The nanobody covered a face of the target made of β-strands and the loops beside them. The target is a heterokaryon incompatibility domain-containing protein from Pezizomycotina, a group of fungi that use such domains in telling self from non-self. Everything below about structure and binding was computed; none of it was measured in a laboratory.

Target sequence: MTTYTLSIVVYGEGDDPNNRSHWAIVFHGAGADRGNLLQVSLIDRDRLWYQFDRRDDIAILSQNSEGYFQVATLTASQRVQAISIISKEPPPRNGRDRCQDWTMNCLIALEAEDLVPPGTSEWINGLVGRSATGLAQAVGGRWIANSR

Starting nanobody: QVQLVESGGGSVQAGGSLRLSCAASGKTDSIFQMGWFRQAPGKEREGVAALDTLAGSTYYADSVKGRFTVSLDNAKNTVYLQMNSLKPEDTALYYCAAINEFRVLTLKASDYDYWGQGTQVTVSA

A model of the two together, with the target as the first chain:
């Protein structure tokens, strides 16, 4: 049975509350260094308007990434369903929500469909706003650091 | 926090080529987009090319499409602008710029957070 990992990639240290890390959801095989990245891109800095952005077959770690952490393991069919749900999550347009809030809404939608373990949304909600260093400490063994 | 230093400018005849470099230093992990801008005497600064640092996606002004190529060397934190088939109209002070937020590619100067000092490109007939 082929399985996939759903992880969150963290870009930038994000130790300033007014300049949080950027988060992206990535689907990848166990031990893989490449995956499919699902995220939102800022369109308008003043209005906090975003649009959905998908990058396929991309290195999980880049010059911007601090690391990533594992959230859930999915079957191939669950991965397809999860990607569909994430792709339909409305990007932030309310002038308040940013990429981490959108990521939270994705996880809430996935949990409602039993695609991530019960309690995942509450767990990730406790991580929103933390610096990359704080995230690494909080998620412990799930963290894979960028060793650049 | 981020410093950008351009190099590679000079004088060439029309039809010639130049390659500009922009070395980034400081908190380079916060750079999500690099762009090239140019300003000719008496004109407003205009966007030339942009590149996102995540996947290397690029966007070009219509006036340079097919002639200019922007690329990134992650190991050196350096972005390049390869300029081929140069025209006298390309004569300008060329600036490197960077954005510290993940966003859609843009050639609007007001969206860029960090700027270099510029390097002169002169194309003679």
């Amino acid at each position: 049975m082929t399985t996939y990992t759903l992880s969150i990639v963290v870009y930038g240290e994000g130790d300033d509350p007014n300049n949080r890390s950027h988060w992206a959801i990535v689907f990848h095989g166990a031990g893989a260094d490449r995956g499919n990245l699902l995220q939102v891109s800022l369109i308008d800095r003043d209005r906090l308007w975003y649009q959905f952005d998908r990058r396929d077959d991309i290195a999980i770690l880049s010059q911007n990434s601090e690391g990533y952490f594992q959230v859930a393991t999915l079957t191939a069919s669950q991965r397809v369903q999860a990607i569909s749900i994430i792709s339909k999550e409305p990007p932030p347009r309310n002038g308040r929500d940013r990429c981490q809030d959108w990521t939270m809404n994705c996880l809430i939608a996935l949990e409602a469909e039993d695609l991530v373990p019960p309690g995942t949304s509450e767990w990730i909600n406790g991580l929103v706003g933390r610096s990359a260093t704080g995230l690494a400490q909080a998620v412990g063994g799930r963290w894979i650091a960028n060793s650049r | 926090q981020v410093q950008l230093v351009e190099s590679g400018g000079g004088s060439v005849q029309a039809g010639g080529s130049l390659r500009l470099s922009c070395a980034a230093s400081g908190k380079t992990d916060s750079i999500f987009q690099m762009g090239w801008f140019r300003q000719a005497p008496g004109k407003e600064r205009e966007g030339v090319a942009a590149l996102d640092t995540l996947a290397g996606s690029t966007y070009y002004a219509d006036s340079v499409k097919g002639r200019f190529t922007v690329s990134l060397d992650n190991a050196k934190n350096t972005v390049y602008l390869q300029m081929n088939s140069l025209k006298p109209e390309d004569t300008a002070l060329y600036y490197c710029a960077a954005i510290n937020e993940f966003r859609v590619l843009t050639l609007k100067a007001s969206d860029y957070d960090y700027w270099g000092q510029g390097t002169q490109v002169t194309v003679s007939a």

Residues are numbered sequentially along each chain. The target's strands offered Y11, H22 and the run Q39 to I43, a mostly nonpolar and polar surface with exposed backbone. Around it lay two arginines, R45 and R55, and a polar loop with Q63 and N64. In the starting design, CDR3 ran along Q39 to I43, with F102 and V104 against the strand and E101 and D113 paired with R45. CDR2 placed D52 at R55, T53 at N64 and L54 on Y11 and L37. CDR1 reached N64 through D29, I31 and F32.

## Candidate 1: S57Q and V104I

This candidate joined S57Q in CDR2 with V104I in CDR3. In terms of predicted binding, the pair was neither a gain nor a loss relative to the parent, which stayed in place. S57 sat at the edge of the interface, just reaching the target's R55, and Q57 did no more. I104 kept V104's backbone pairing with L42 and its packing on I43 and Q51. The likely reason is that both nonpolar side chains suited the same surface.

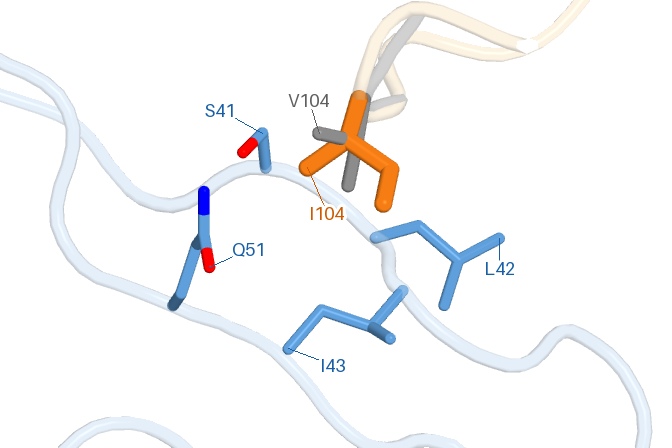
V104I beside the target's S41, L42, I43 and Q51, with the old side chain in gray, the new one in orange and the target's residues in blue. Only one of the repeated predictions is pictured each time, with dashes for its possible hydrogen bonds; the text goes by what most predictions agree on, which may be fewer bonds.

## Candidate 2: D52E and E101I

Here D52E in CDR2 came with E101I in CDR3. My read on the pair: probably a gain in affinity, and it became the new parent. E52 kept the salt bridge with the target's R55. E101 had paired with R45 and R98; I101 gave up both charges and packed on L42 and R45 instead. Nonpolar contact with L42 may have repaid that loss, but the two substitutions were not separated.

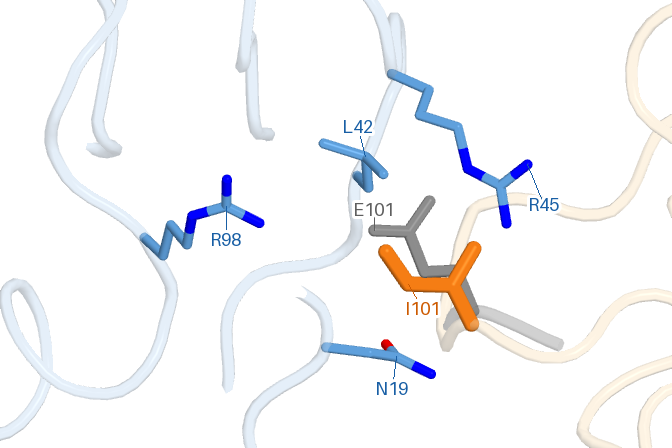
E101I near the target's N19, L42, R45 and R98.

## Candidate 3: I101P and R103L

Both substitutions, I101P and R103L, fell in CDR3. The interface was plausibly far less stable than the parent's, so the parent was kept. P101 still touched R45 but lost I101's packing on L42. R103 had packed on L42 and hydrogen-bonded to the backbone of I43; L103 lost that bond and packed on L42 and R45. These changes look too small for so large a drop. Proline's rigidity may have strained the loop.

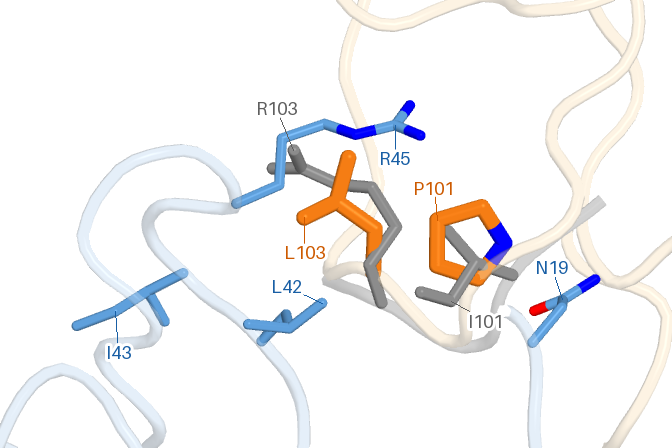
I101P and R103L around the target's N19, L42, I43 and R45.

## Candidate 4: T53V

A single CDR2 substitution, T53V, was expected to improve binding, and it was carried forward as the new parent. T53 had made a hydrogen bond to the target's N64. V53 gave that up and packed on Q63 and N64. F32 also picked up contact with H22, and V104 a backbone hydrogen bond to S41. The gain probably came from better nonpolar contact, since valine is the more hydrophobic of two similarly sized side chains.

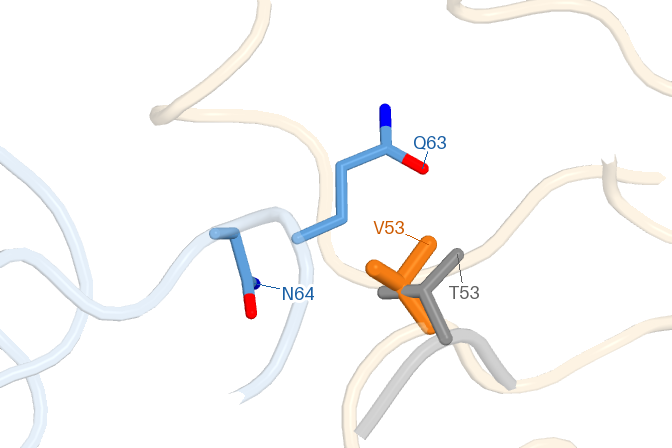
T53V at the target's Q63 and N64.

## Candidate 5: A55I

A55I changed a CDR2 residue lying close to the target's R55 and I58. In terms of predicted binding, it was a step backward from the parent, which was retained. A55 had made only marginal contact with those two residues. I55 packed on R55, yet V104 lost its backbone hydrogen bond to S41. One plausible reason is that a bulky nonpolar side chain offered nothing to satisfy the arginine's charge.

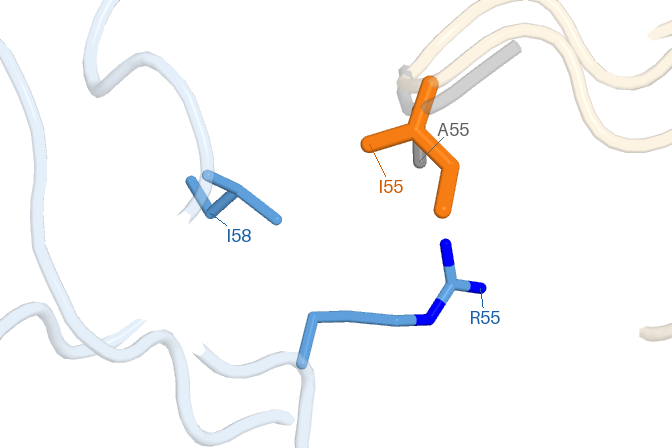
A55I facing the target's R55 and I58.

## Candidate 6: L54Q and I101G

This candidate paired L54Q in CDR2 with I101G in CDR3. My read: probably a loss in affinity, so the parent stood. L54 had packed on the target's Y11 and L37. Q54 kept that packing and added hydrogen bonds to Y11, Q39 and R55. G101, however, had no lasting contact where I101 had packed on L42 and R45, and N100 lost its hydrogen bond to R45. The missing side chain at 101 may have outweighed the new polar contacts, though the two effects cannot be told apart.

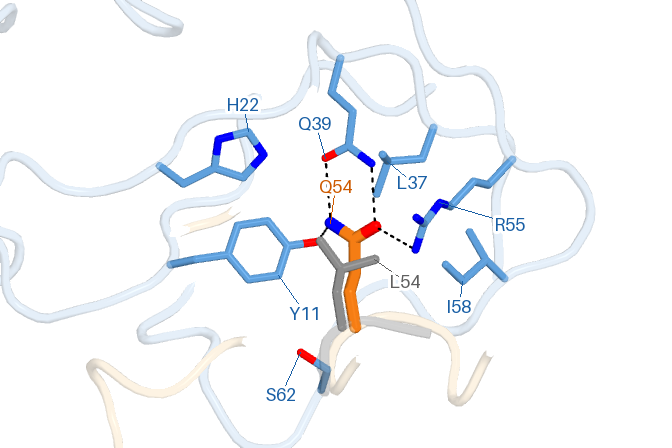
L54Q among the target's Y11, H22, L37, Q39, R55, I58 and S62.

## Candidate 7: L54F, A55S and D113I

L54F and A55S in CDR2 were combined with D113I in CDR3. The modelled interface was plausibly less stable than the parent's, and the parent was not replaced. F54 held on to Y11, left L37 and reached R55 and I58. S55 made the same slight contact as A55. D113 had formed a salt bridge with the target's R45, whereas I113 merely grazed it. Losing that charge pair is a likely contributor, but no substitution was tested alone.

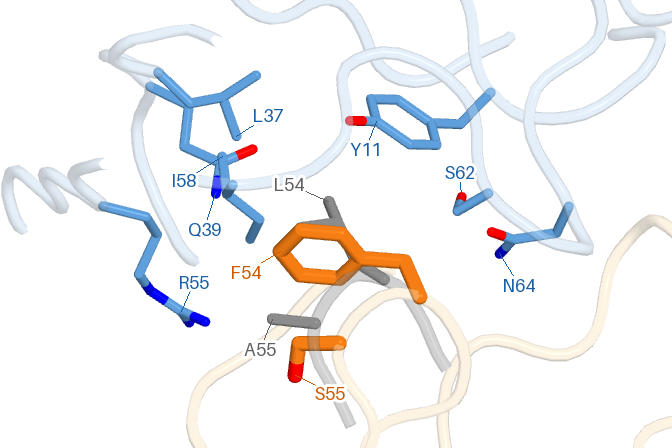
L54F and A55S near the target's Y11, L37, Q39, R55, I58, S62 and N64.

## Candidate 8: I31V, F32L and S57R

I31V and F32L in CDR1 were joined by S57R in CDR2. Together they were expected to weaken binding severely, and the parent was kept. In the parent, I31 made a backbone hydrogen bond to the target's N64, F32 packed on Y11, H22 and N64, and S57 sat at the fringe of R55. The prediction gave no trustworthy placement for the variant, so its new contacts are unknown. Repulsion between R57 and the target's R55 is one possible cause.

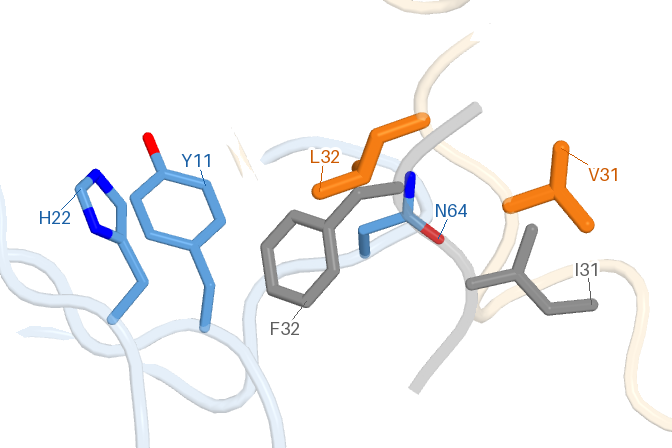
I31V and F32L near the target's Y11, H22 and N64.

## Candidate 9: D29T, E52T and R103G

One substitution fell in each CDR: D29T, E52T and R103G. In terms of predicted binding, the set was a large step backward from the parent, which remained. D29 had hydrogen-bonded to the backbone of the target's E13 while lying uncomfortably near the like-charged E66. E52 had held a salt bridge with R55, and R103 had packed on L42. No reliable pose emerged for the variant. The loss of E52's charge opposite R55 may have mattered, but the blame cannot be divided.

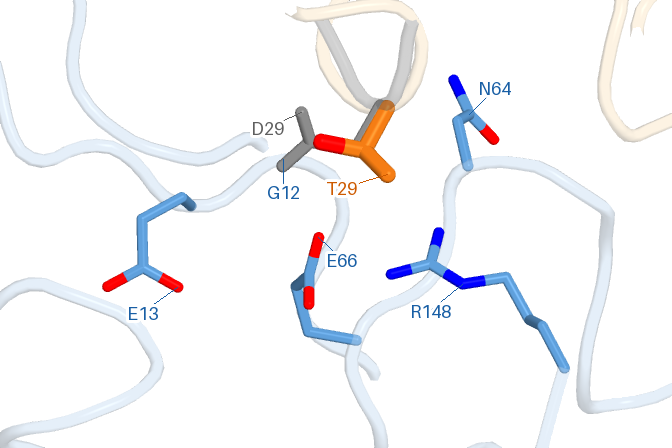
D29T, laid onto the earlier design's pose, near the target's G12, E13, N64, E66 and R148.

## Candidate 10: N100L, R103S and V104G

All three substitutions, N100L, R103S and V104G, lay in CDR3. My read: probably a heavy loss in affinity, with the parent unchanged. N100 had bonded to N19 through its backbone and also to R45; R103 had packed on L42; V104 had paired with L42's backbone and packed on I43 and Q51. The variant's placement was too uncertain to read. Glycine's lack of a side chain would have removed V104's packing, a possible part of the cause.

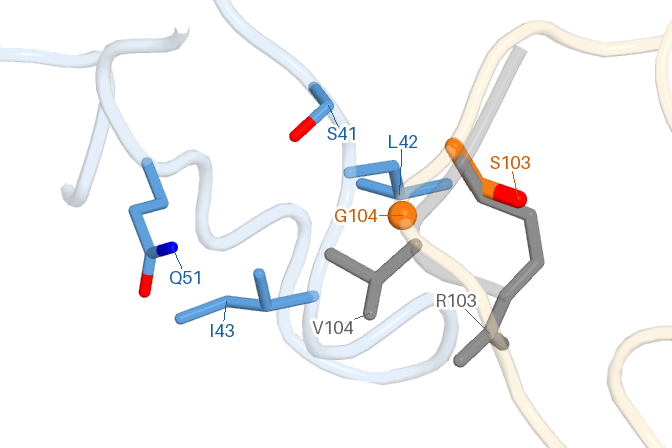
R103S and V104G beside the target's S41, L42, I43 and Q51.

## Candidate 11: L54D, A55D and R103M

L54D and A55D in CDR2 were combined with R103M in CDR3. The interface was plausibly more stable, and this candidate became the parent. L54 had packed on Y11 and L37; D54 turned to the polar loop, with hydrogen bonds to S62 and to the backbone of Q63 and N64. D55 formed a salt bridge with the target's R55, which A55 had scarcely met. M103 kept R103's packing on L42 and added R45. The new acids probably suited this polar, positively charged patch, though the share of each substitution is unknown.

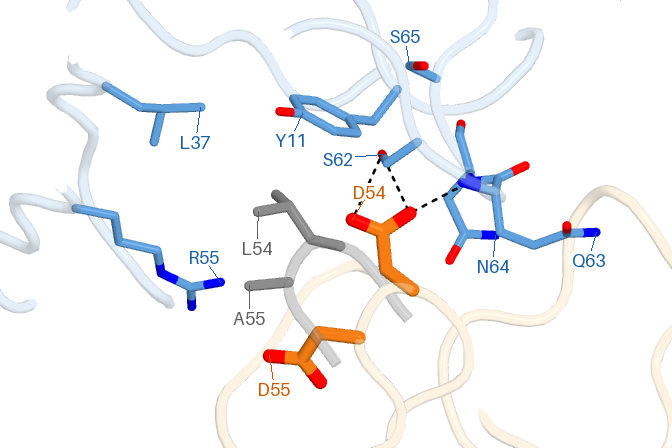
L54D and A55D around the target's Y11, L37, R55, S62, Q63, N64 and S65.

## Candidate 12: D29G, F32I and D54Y

D29G and F32I in CDR1 came with D54Y in CDR2. The set was expected to weaken binding greatly, so the parent stayed. G29 and I32 made only slight contact with N64, where F32 had packed on both Y11 and N64. Y54 hydrogen-bonded to R55 and kept a backbone bond to N64, but lost D54's side-chain bonds to S62, Q63 and N64. Reduced contact from losing the aromatic ring at 32 may have contributed.

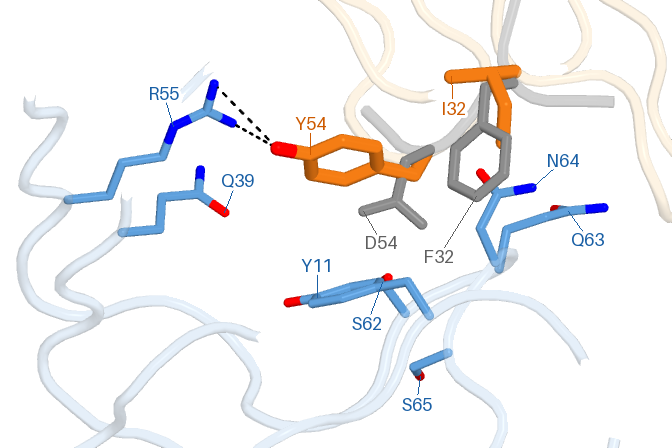
F32I and D54Y near the target's Y11, Q39, R55, S62, Q63, N64 and S65.

## Candidate 13: N100S

N100S changed one residue at the start of the CDR3 contact. In terms of predicted binding, it was neither a gain nor a loss, and the parent was kept. N100 held the target's N19 through a backbone hydrogen bond, and S100 did the same. The side chain probably mattered little because the bond did not depend on it.

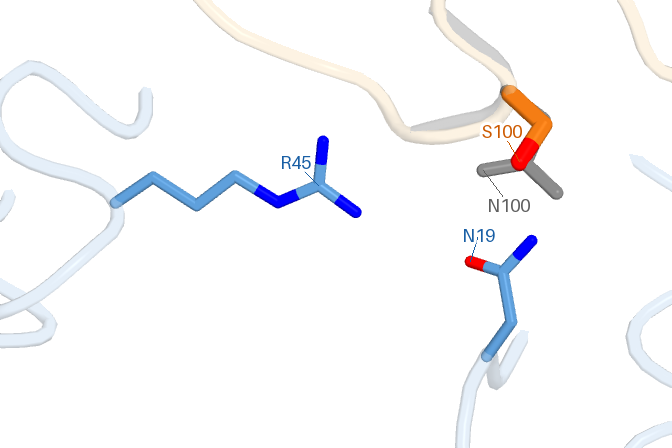
N100S near the target's N19 and R45.

## Candidate 14: N100T

N100T tested another small polar side chain in the same place. My read: probably no real difference, and the parent carried on. T100 preserved the backbone hydrogen bond to the target's N19, consistent with a contact largely indifferent to the side chain.

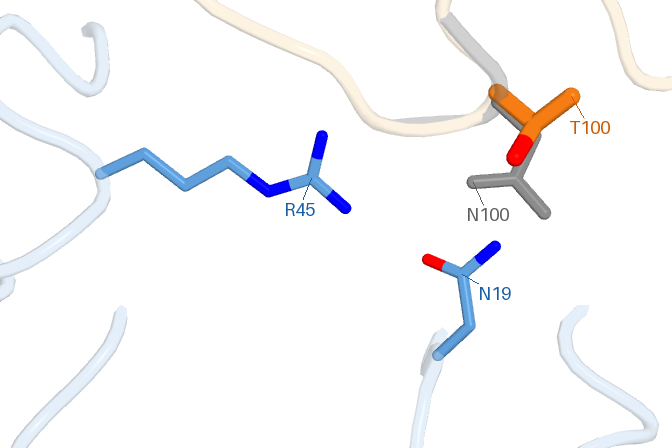
N100T near the target's N19 and R45.

## Candidate 15: D54E, D55S and N100R

D54E and D55S in CDR2 were joined by N100R in CDR3. The interface was plausibly as stable as before, so the parent was not replaced. E54 kept hydrogen bonds to S62 and N64's backbone and added packing on Y11. S55 lost D55's salt bridge with the target's R55, while R100 gained one with D16. The new charge pair may have offset the lost one.

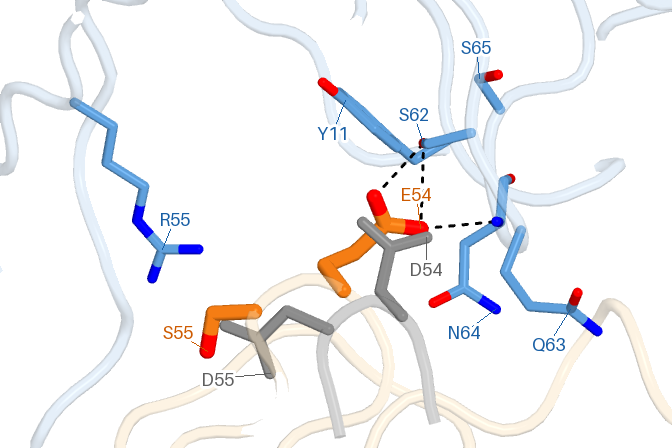
D54E and D55S near the target's Y11, R55, S62, Q63, N64 and S65.

## Candidate 16: K27N, I31L and Y112H

K27N and I31L in CDR1 came with Y112H in CDR3. Together they were expected to leave binding as it was, and the parent remained. K27 had formed a salt bridge with the target's D15, while N27 made no lasting contact. L31 kept I31's backbone hydrogen bond to N64, and H112 stayed at the margin of R45, as Y112 had. The K27 pair was perhaps worth little, being at the edge of the interface.

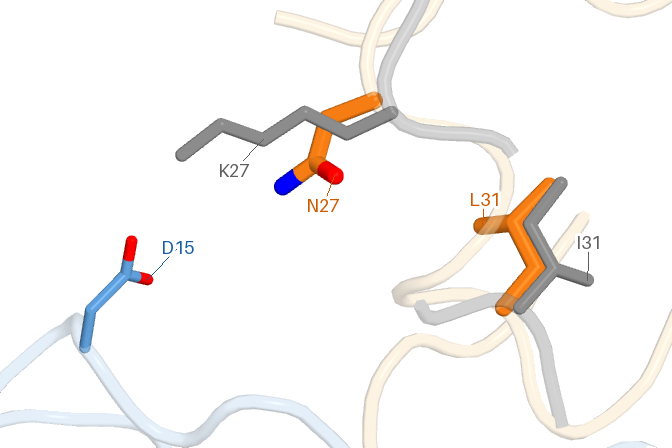
K27N and I31L, with the target's D15.

## Candidate 17: D54E

D54E was made alone in CDR2. In terms of predicted binding, it was neither a gain nor a loss relative to the parent, which stood. E54 retained side-chain hydrogen bonds to S62 and the backbone of N64, and packed on Y11 as well as N64. D54's bond to Q63's backbone was lost. Both acids probably met the same polar need.

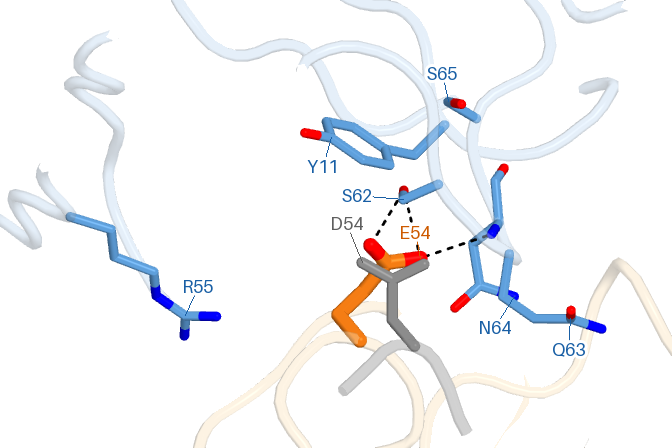
D54E near the target's Y11, R55, S62, Q63, N64 and S65.

## The overall best

The best design was candidate 11, predicted to bind far better than the start. It carried D52E, T53V, L54D, A55D, E101I and R103M.

Final nanobody: QVQLVESGGGSVQAGGSLRLSCAASGKTDSIFQMGWFRQAPGKEREGVAALEVDDGSTYYADSVKGRFTVSLDNAKNTVYLQMNSLKPEDTALYYCAAINIFMVLTLKASDYDYWGQGTQVTVSA

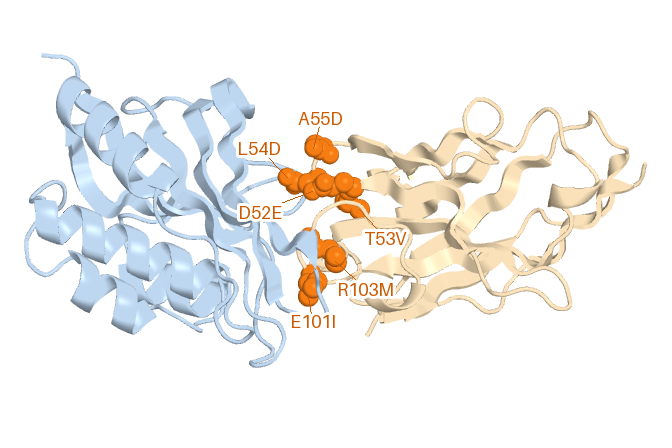
The whole final complex, with the target in pale blue, the binder in pale orange and the side chains that differ from the start as orange spheres.

## What this target wants from a binder

The predictions favored acids in CDR2 facing the target's R55 and its polar loop. At 52, aspartate and glutamate both paired with R55. At 54, aspartate and glutamate ranked alike, while glutamine, phenylalanine and tyrosine appeared only in weaker combinations. At 55, aspartate was part of a gain and isoleucine alone was a loss; serine held level only beside other changes. Valine was favored over threonine at 53.

In CDR3, the strand from Q39 to I43 favored nonpolar side chains: isoleucine at 101, phenylalanine at 102, methionine at 103, and valine or isoleucine at 104. Proline or glycine at 101 and glycine at 104 are best avoided, though each was tested only in company. An acid at 113 to meet R45 also looked worth keeping. Position 100 tolerated serine and threonine, so it is a place for freedom.

In CDR1, phenylalanine at 32 looked worth keeping on Y11 and N64, since leucine and isoleucine both came in sets that fell sharply. The salt bridge from K27 seemed dispensable.